User: The target is a metal-dependent phosphohydrolase from Zunongwangia, possibly just one domain of it: MLIDEVKSYCEELLSSQSCKEMSFHNLEHTRDVVANIKTIGKSMGLSASFMEPVIIAGWFHDTGFLKSYKEHEKYSAVFAYQFLSAKDWPIEKIKIVTNCIQSTHMPQEPCCLEAEVLCDADIFHLGTSKFIGRNQLLRKEWEEKLRQQYGEESWLRLNIQFLSQQHFFTHYGRTILAQGKCQNINFLKNKLIKITKSASAKMKSNCA

The starting design is a 79-residue minibinder: MTKKELAERLIEALREMRGKPESERERLMARYIREISKETSEEEAMDILEDFIYDLYVKNGLSDRAVERQFRELEALLD

Folding the sequences together gives this model.
Amino acid sequence: MLIDEVKSYCEELLSSQSCKEMSFHNLEHTRDVVANIKTIGKSMGLSASFMEPVIIAGWFHDTGFLKSYKEHEKYSAVFAYQFLSAKDWPIEKIKIVTNCIQSTHMPQEPCCLEAEVLCDADIFHLGTSKFIGRNQLLRKEWEEKLRQQYGEESWLRLNIQFLSQQHFFTHYGRTILAQGKCQNINFLKNKLIKITKSASAKMKSNCA
Amino acid sequence: MTKKELAERLIEALREMRGKPESERERLMARYIREISKETSEEEAMDILEDFIYDLYVKNGLSDRAVERQFRELEALLD
Repeated sequence: MLIDEVKSYCEELLSSQSCKEMSFHNLEHTRDVVANIKTIGKSMGLSASFMEPVIIAGWFHDTGFLKSYKEHEKYSAVFAYQFLSAKDWPIEKIKIVTNCIQSTHMPQEPCCLEAEVLCDADIFHLGTSKFIGRNQLLRKEWEEKLRQQYGEESWLRLNIQFLSQQHFFTHYGRTILAQGKCQNINFLKNKLIKITKSASAKMKSNCA
Repeated sequence: MTKKELAERLIEALREMRGKPESERERLMARYIREISKETSEEEAMDILEDFIYDLYVKNGLSDRAVERQFRELEALLD
């Protein structure tokens, strides 16, 4: 089956040394995204034929990191096109795959349900208890790949803003995942309050 | 295949696209790209091929304007 061939191909690509060293955008992330696509599709009653190009897009969507950390969506789409055309897959289905992949570029602006499913699957963790752990891996990856250092307060403020502005697109995302996202936002806000309250207490103590 | 050989192959593919409806261009280009991809292993040529695929298939499509832009860019590589 084509999905099985895609899975095997992408797992091999994402097992390369450069991808193994990425703390967030690695093979485990891609496996999670594919599982999330299936969860969303099952919840929404989407047919296997509808889901096929979305699952394929999920497998390919981060393969472009092999070529470049920036603009990885571009190379992911090219790699998907090259593989699927070599399999003589219908060009209209290949277009669905490449459009889905490109829609994962931030800020996400999906134009169809297929792209909405992938976009929600890609940020699924924002609405789950896995968020805190995944967020720590992303911080580590950005500090390494973008050569940036984040203080605790600045990281919290950045993520509170990001989660507050980022919205889920599918019905599943807007109902189920949105609740978890709200809980994660509240967790981050409470943590920020504790940090700023501790700083204020130090200042008042020093002045008194 | 070298970057100049790649440019020549892509120029020939673009010539066959002229005057054809976009759906036919897509089928023909997919065939050309499949064959060219098998023969392209040099890094600089692969970069050019990847940018070509992205521009004409993924981003802009095979419109007359996009085809003519790629003609000019590839011909510059043959100097």

Where do they meet?

Model: The binder's second and third helices lie against a mostly helical face of the target. Binder I33, I53 and Y57 gather around target Y81, while E50, I53 and Y54 touch target V78. Salt bridges link binder E26 to target K95, R34 to D88, D47 and E50 to K67, and D51 to K74. All structures and outcomes here are computed, and describe predicted interface quality that no experiment has checked.

User: What does D51E do in the binder's third helix?

Model: It is predicted to be tolerated, ranking about level with the start. The longer acid keeps the salt bridge to target K74 and adds a hydrogen bond to Y75, with no clear benefit. The starting design stays.

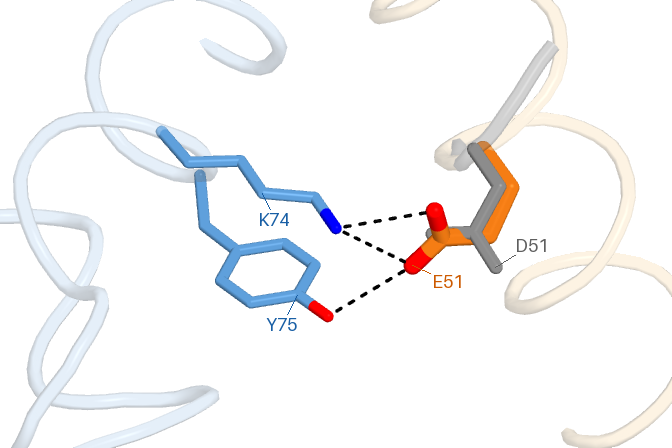
D51E beside target K74 and Y75, with the old side chain gray, the new one orange and target residues blue. Only one of the repeated predictions is pictured each time, with dashes for its possible hydrogen bonds; a bond that most other predictions lack is treated as absent in the text.

User: And R34E, D51F and Y54R together?

Model: They are expected to hurt badly, and no reliable pose emerges. Binder R34 paired with target D88, D51 paired with K74, and Y54 lay against K74 and V78. The edits could put like charges together at both D88 and K74, though no single edit can be blamed.

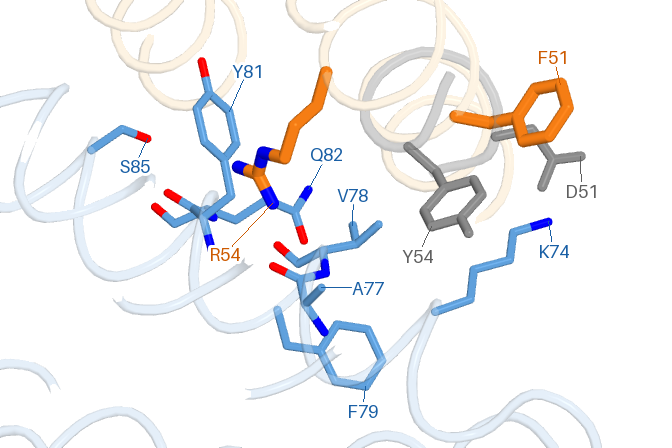
D51F and Y54R laid onto the earlier pose, near target K74 and V78.

User: What about D47P and V58I in the third helix, with G61P in the following loop?

Model: This set is predicted to be advantageous and becomes the best design so far. Binder V58 touched only target Q102, whereas the larger I58 also reaches A77 and T98. P47 gives up the salt bridge to K67, and position 61 makes no lasting contact before or after. Fuller packing or stiffening by proline may contribute, but the three share the credit and all carry forward.

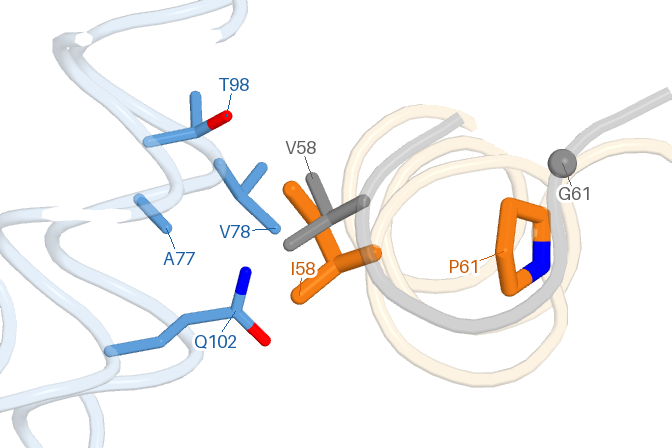
V58I and G61P, with target A77, V78, T98 and Q102.

User: How do A30V, L49V and Y57R fare on that design?

Model: The prediction is severely damaging, with no dependable placement of the binder. Binder A30 sat against target I91 and made a backbone hydrogen bond to Y81, Y57 rested on Y81, and L49 only grazed Q82. Crowding at 30 or replacing the ring at 57 with a charge could disturb the packing around Y81.

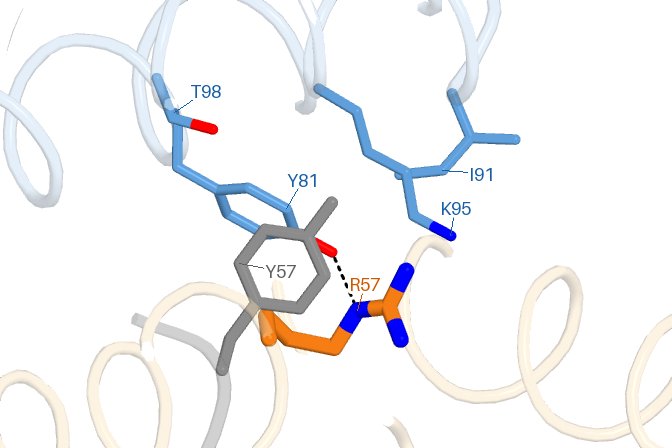
Y57R near target Y81, I91, K95 and T98.

User: Suppose M29V and I33V in the second helix come with P47D?

Model: That is expected to hurt. Binder V33 still meets target Y81, but V29 only brushes the ring that M29 lay against. D47 restores the K67 salt bridge, which may not make up for thinner cover on Y81 or the loss of the proline.

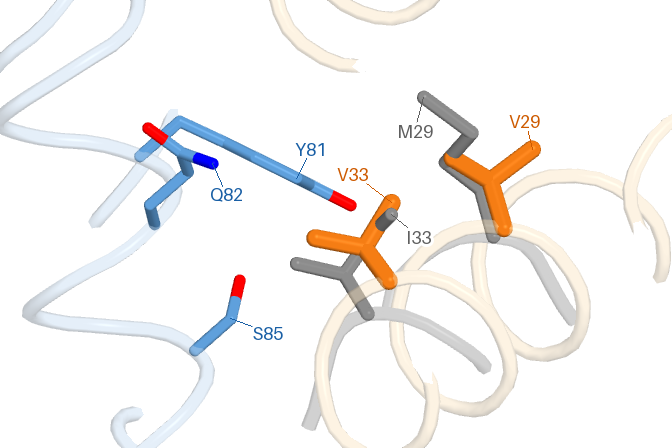
I33V and M29V near target Y81, Q82 and S85.

User: What happens with I33T, R34Y and I58R?

Model: They are predicted to be very damaging, leaving the pose uncertain. Binder I33 covered target Y81, R34 paired with D88, and I58 fitted against A77, T98 and Q102. Two nonpolar contacts become polar and a charge pair becomes impossible, so several causes are plausible.

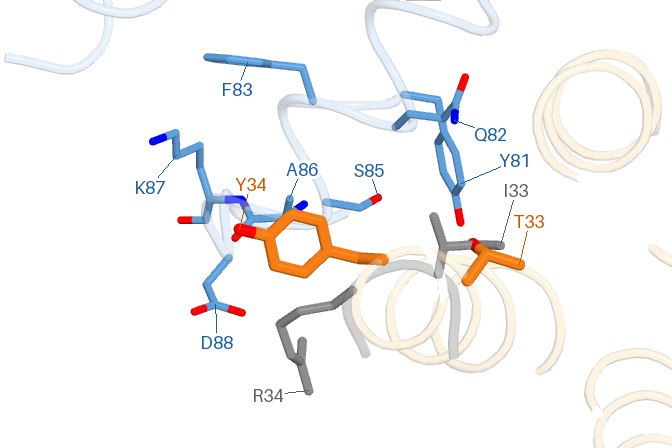
R34Y and I33T laid onto the earlier pose, near target Y81, S85, A86 and D88.

User: And M46L, I53E and Y54F, all in the third helix?

Model: Expect these to hurt heavily, with no trustworthy pose. Binder M46 skimmed target Q82, Y54 leaned on K74, and I53 lay across V78, Y81 and Q82. Burying an acid at 53 is a likely cost, although it is not separated from the other edits.

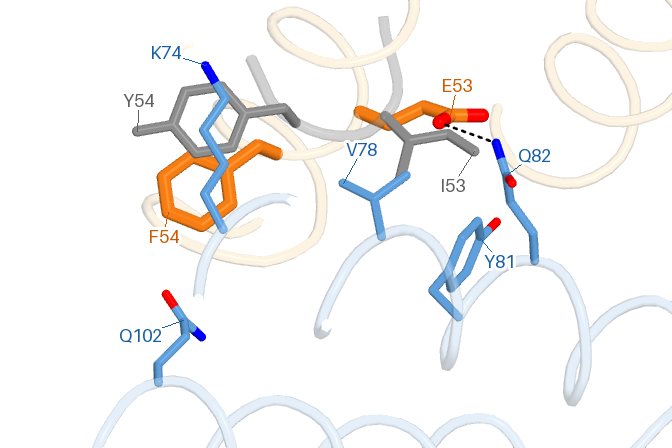
I53E and Y54F, with target K74, V78, Y81, Q82 and Q102.

User: What do R27Y, M29P and E50S do?

Model: They are predicted to be damaging. Binder Y27 keeps the arginine's contact with target I91 and adds K95, but P29 lets go of Y81, and proline may distort that helix. S50 touches Y75 in place of K67 and V78. The binder shifts, losing its salt bridges from E26 to K95 and R34 to D88.

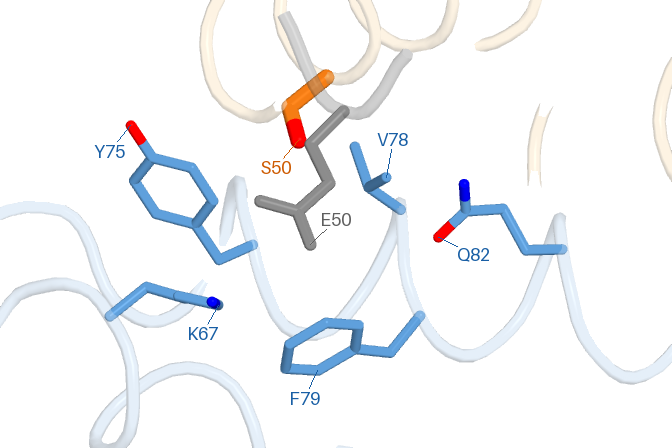
E50S near target K67, Y75, V78 and F79.

User: What about leucines along the second helix, with A30L, I33L and R34L?

Model: The trio is expected to hurt a great deal. Binder L30 touches target Y81 and I91 but lacks the alanine's backbone hydrogen bond. L33 hardly reaches Y81, and M29 loses it too. L34 keeps S85 but cannot pair with D88. This suggests that shape and charge matter here beyond simple hydrophobicity.

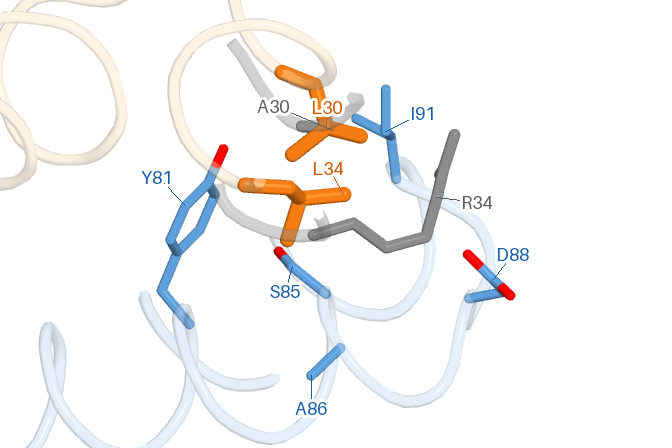
R34L and A30L, with target Y81, S85, A86, D88 and I91.

User: How does E50I do alone?

Model: It is predicted to be advantageous, giving a new best design so far. Binder E50 paired with target K67 and touched V78, while I50 settles against the rings of Y75 and F79. That aromatic patch probably suits a nonpolar side chain better than an acid. Binder Y54 also gains a hydrogen bond to target E71, though I53 loses Q82 and I58 loses Q102. I50 carries forward.

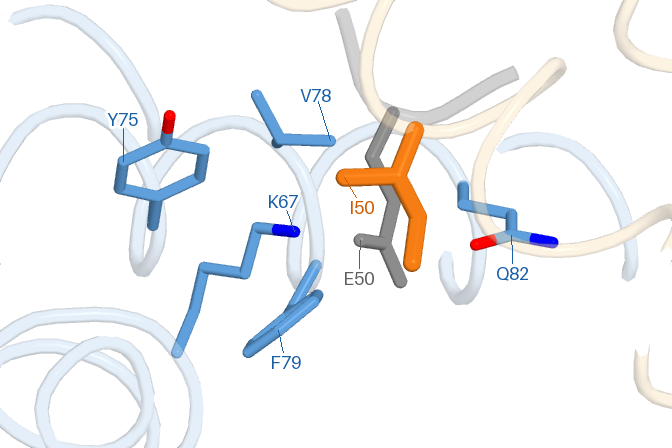
E50I with target K67, Y75, V78, F79 and Q82.

User: And I53Q, a helical turn further along?

Model: This edit is expected to hurt severely. Binder I53 lay on target V78 and Y81. Glutamine keeps V78 and forms a hydrogen bond to Q82, but leaves Y81. Nonpolar contact with that ring appears to be worth more than the new bond.

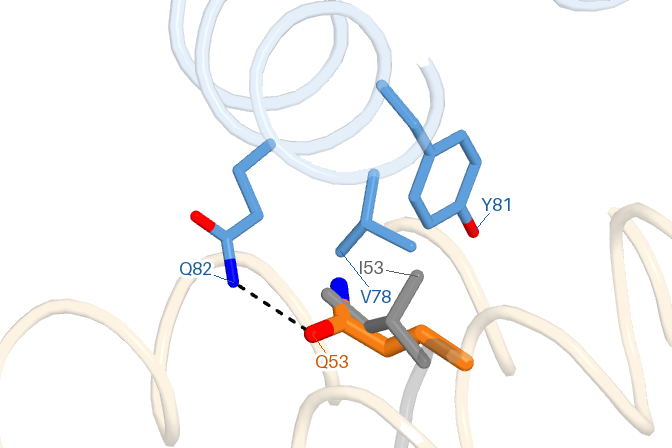
I53Q with target V78, Y81 and Q82.

User: What if M29V, P47D and D51E are combined?

Model: The combination is predicted to be highly damaging. Binder D47 and E51 gain salt bridges to target K67 and K74, and position 29 remains marginal to Y81. However, E26 loses its packing on K95, and R34 its packing on S85 and D88. The added charge pairs may come at the expense of the second helix's fit.

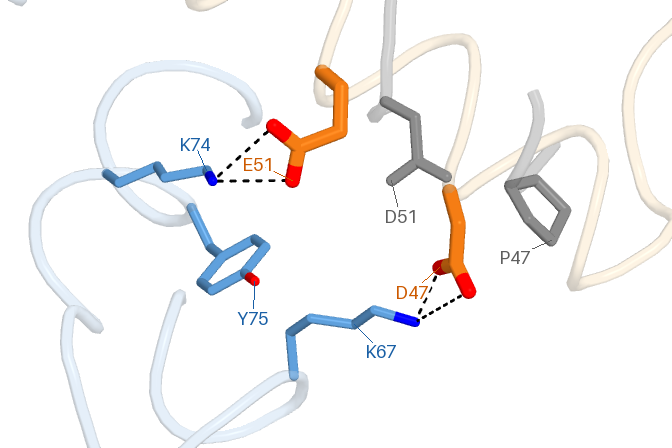
D51E and P47D near target K67, K74 and Y75.

User: What does R34K do in the second helix?

Model: It is expected to hurt sharply. Lysine keeps the salt bridge to target D88 and touches A86, but loses the arginine's packing on S85 and D88. Binder S37 and K38 also come off A86. Arginine's broad, flat tip seems to provide a fit that charge alone does not.

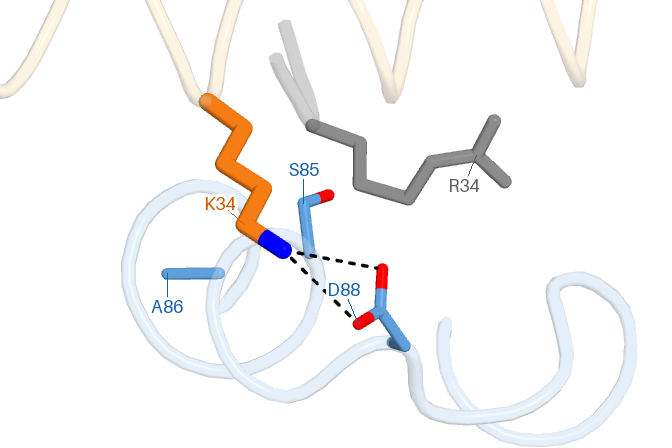
R34K with target S85, A86 and D88.

User: And E26L, K38R and L49Y?

Model: Together they are predicted to be strongly damaging. Binder L26 retains target I91 but loses K95, salt bridge included. R38 makes no lasting contact, whereas K38 touched A86 and paired with D88. Y49 gains packing and a hydrogen bond at Q82, apparently too little to offset these losses.

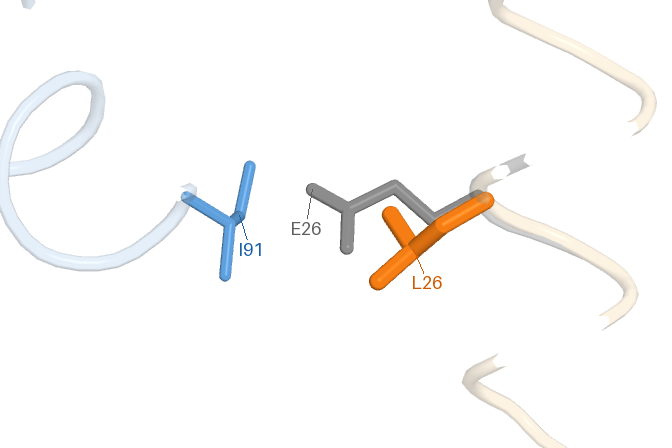
E26L beside target I91, with the old binder laid onto the new pose.

User: How about E26D, D51W and Y54V?

Model: A large setback: these are expected to hurt. The shorter binder D26 still pairs with target K95 but no longer packs on it. W51 finds no steady partner, where D51 grazed K67. V54 keeps K74 and reaches Q102, but gives up the tyrosine's contacts with E71, Y75 and V78. The binder shifts, perhaps partly because that ring is gone.

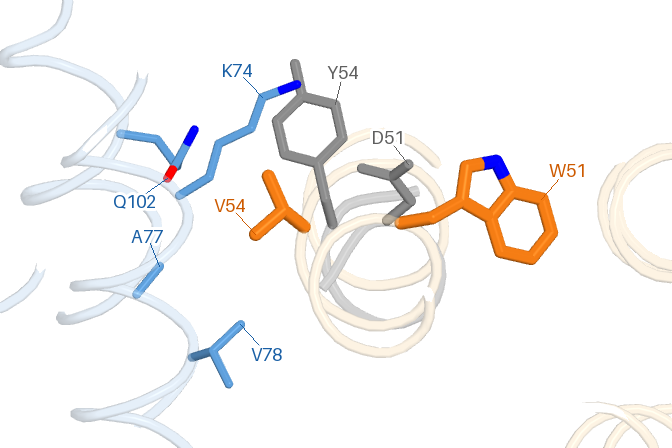
Y54V and D51W near target K74, A77, V78 and Q102, with the old binder laid onto the new pose.

User: What about I48L in the third helix?

Model: It is predicted to be damaging. Neither side chain keeps contact with the target. Elsewhere binder S37 loses target A86, while A30 and I53 gain contacts with Y81 and Q82. These changes do not explain the result, which may reflect packing within the binder.

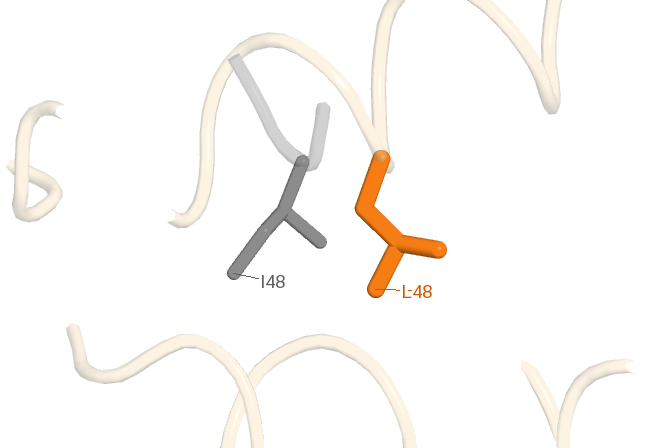
I48L, with no target residue close enough to be drawn.

User: And E26Y by itself?

Model: That is expected to hurt substantially. Tyrosine still touches target I91 but loses both the packing and the salt bridge at K95, and binder R34 and S37 lose packing further along the helix. Glutamate probably helps hold this end in place.

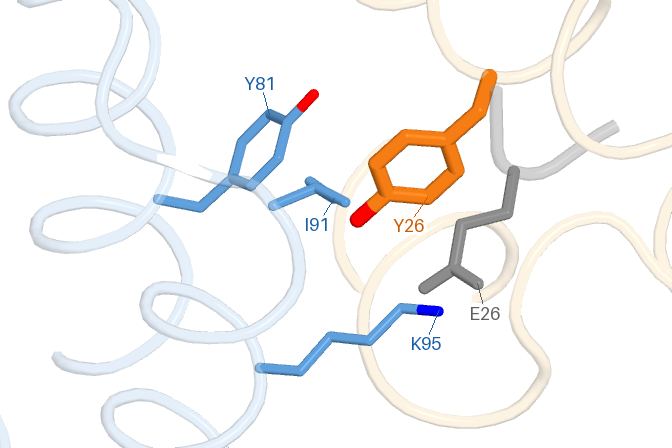
E26Y near target Y81, I91 and K95.

User: What do I33L, I50S and I53F do?

Model: They are predicted to be severely damaging, with no convincing pose. Binder I33 and I53 both met target Y81, and I50 covered Y75 and F79. Serine offers those rings little, and the other two edits may fit poorly around Y81, but their effects cannot be separated.

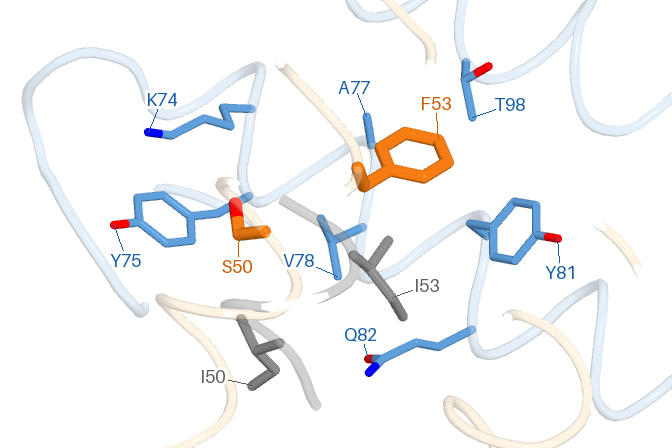
I53F and I50S near target Y75, V78, Y81 and Q82.

User: Which design is best overall?

Model: The one with D47P, E50I, V58I and G61P. It is predicted to be far better than the start, with a confidently modelled interface: MTKKELAERLIEALREMRGKPESERERLMARYIREISKETSEEEAMPILIDFIYDLYIKNPLSDRAVERQFRELEALLD

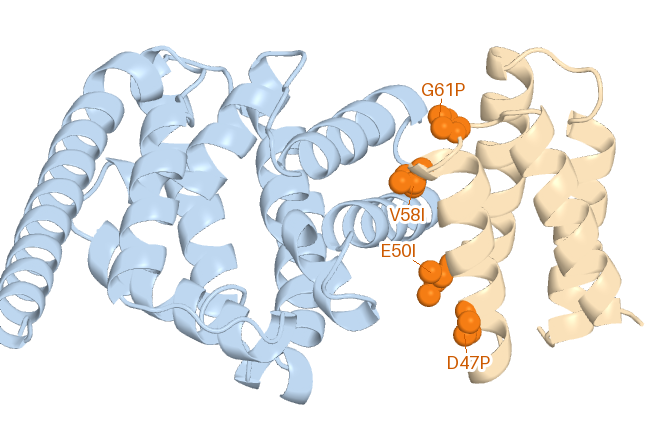
The final complex, with the target pale blue, the binder pale orange and side chains that differ from the start as orange spheres.

User: So what does this target want from a binder?

Model: The predictions favor a nonpolar center, with binder I50 on target Y75 and F79, and I53 on V78 and Y81. Binder I33 and Y57 also cover Y81, I58 meets K74, A77 and V78, and Y54 combines packing with a hydrogen bond to E71, though these four were only edited in groups. At the edge, the predictions favor glutamate at binder 26 facing target K95, and arginine at 34 facing D88, supported by K38.

They argue against a polar side chain at 53, lysine at 34, tyrosine at 26, and even leucine at 48, away from the interface. Salt bridges to target K67 and K74 appear dispensable, and the predictions give no reason to trade close packing for them.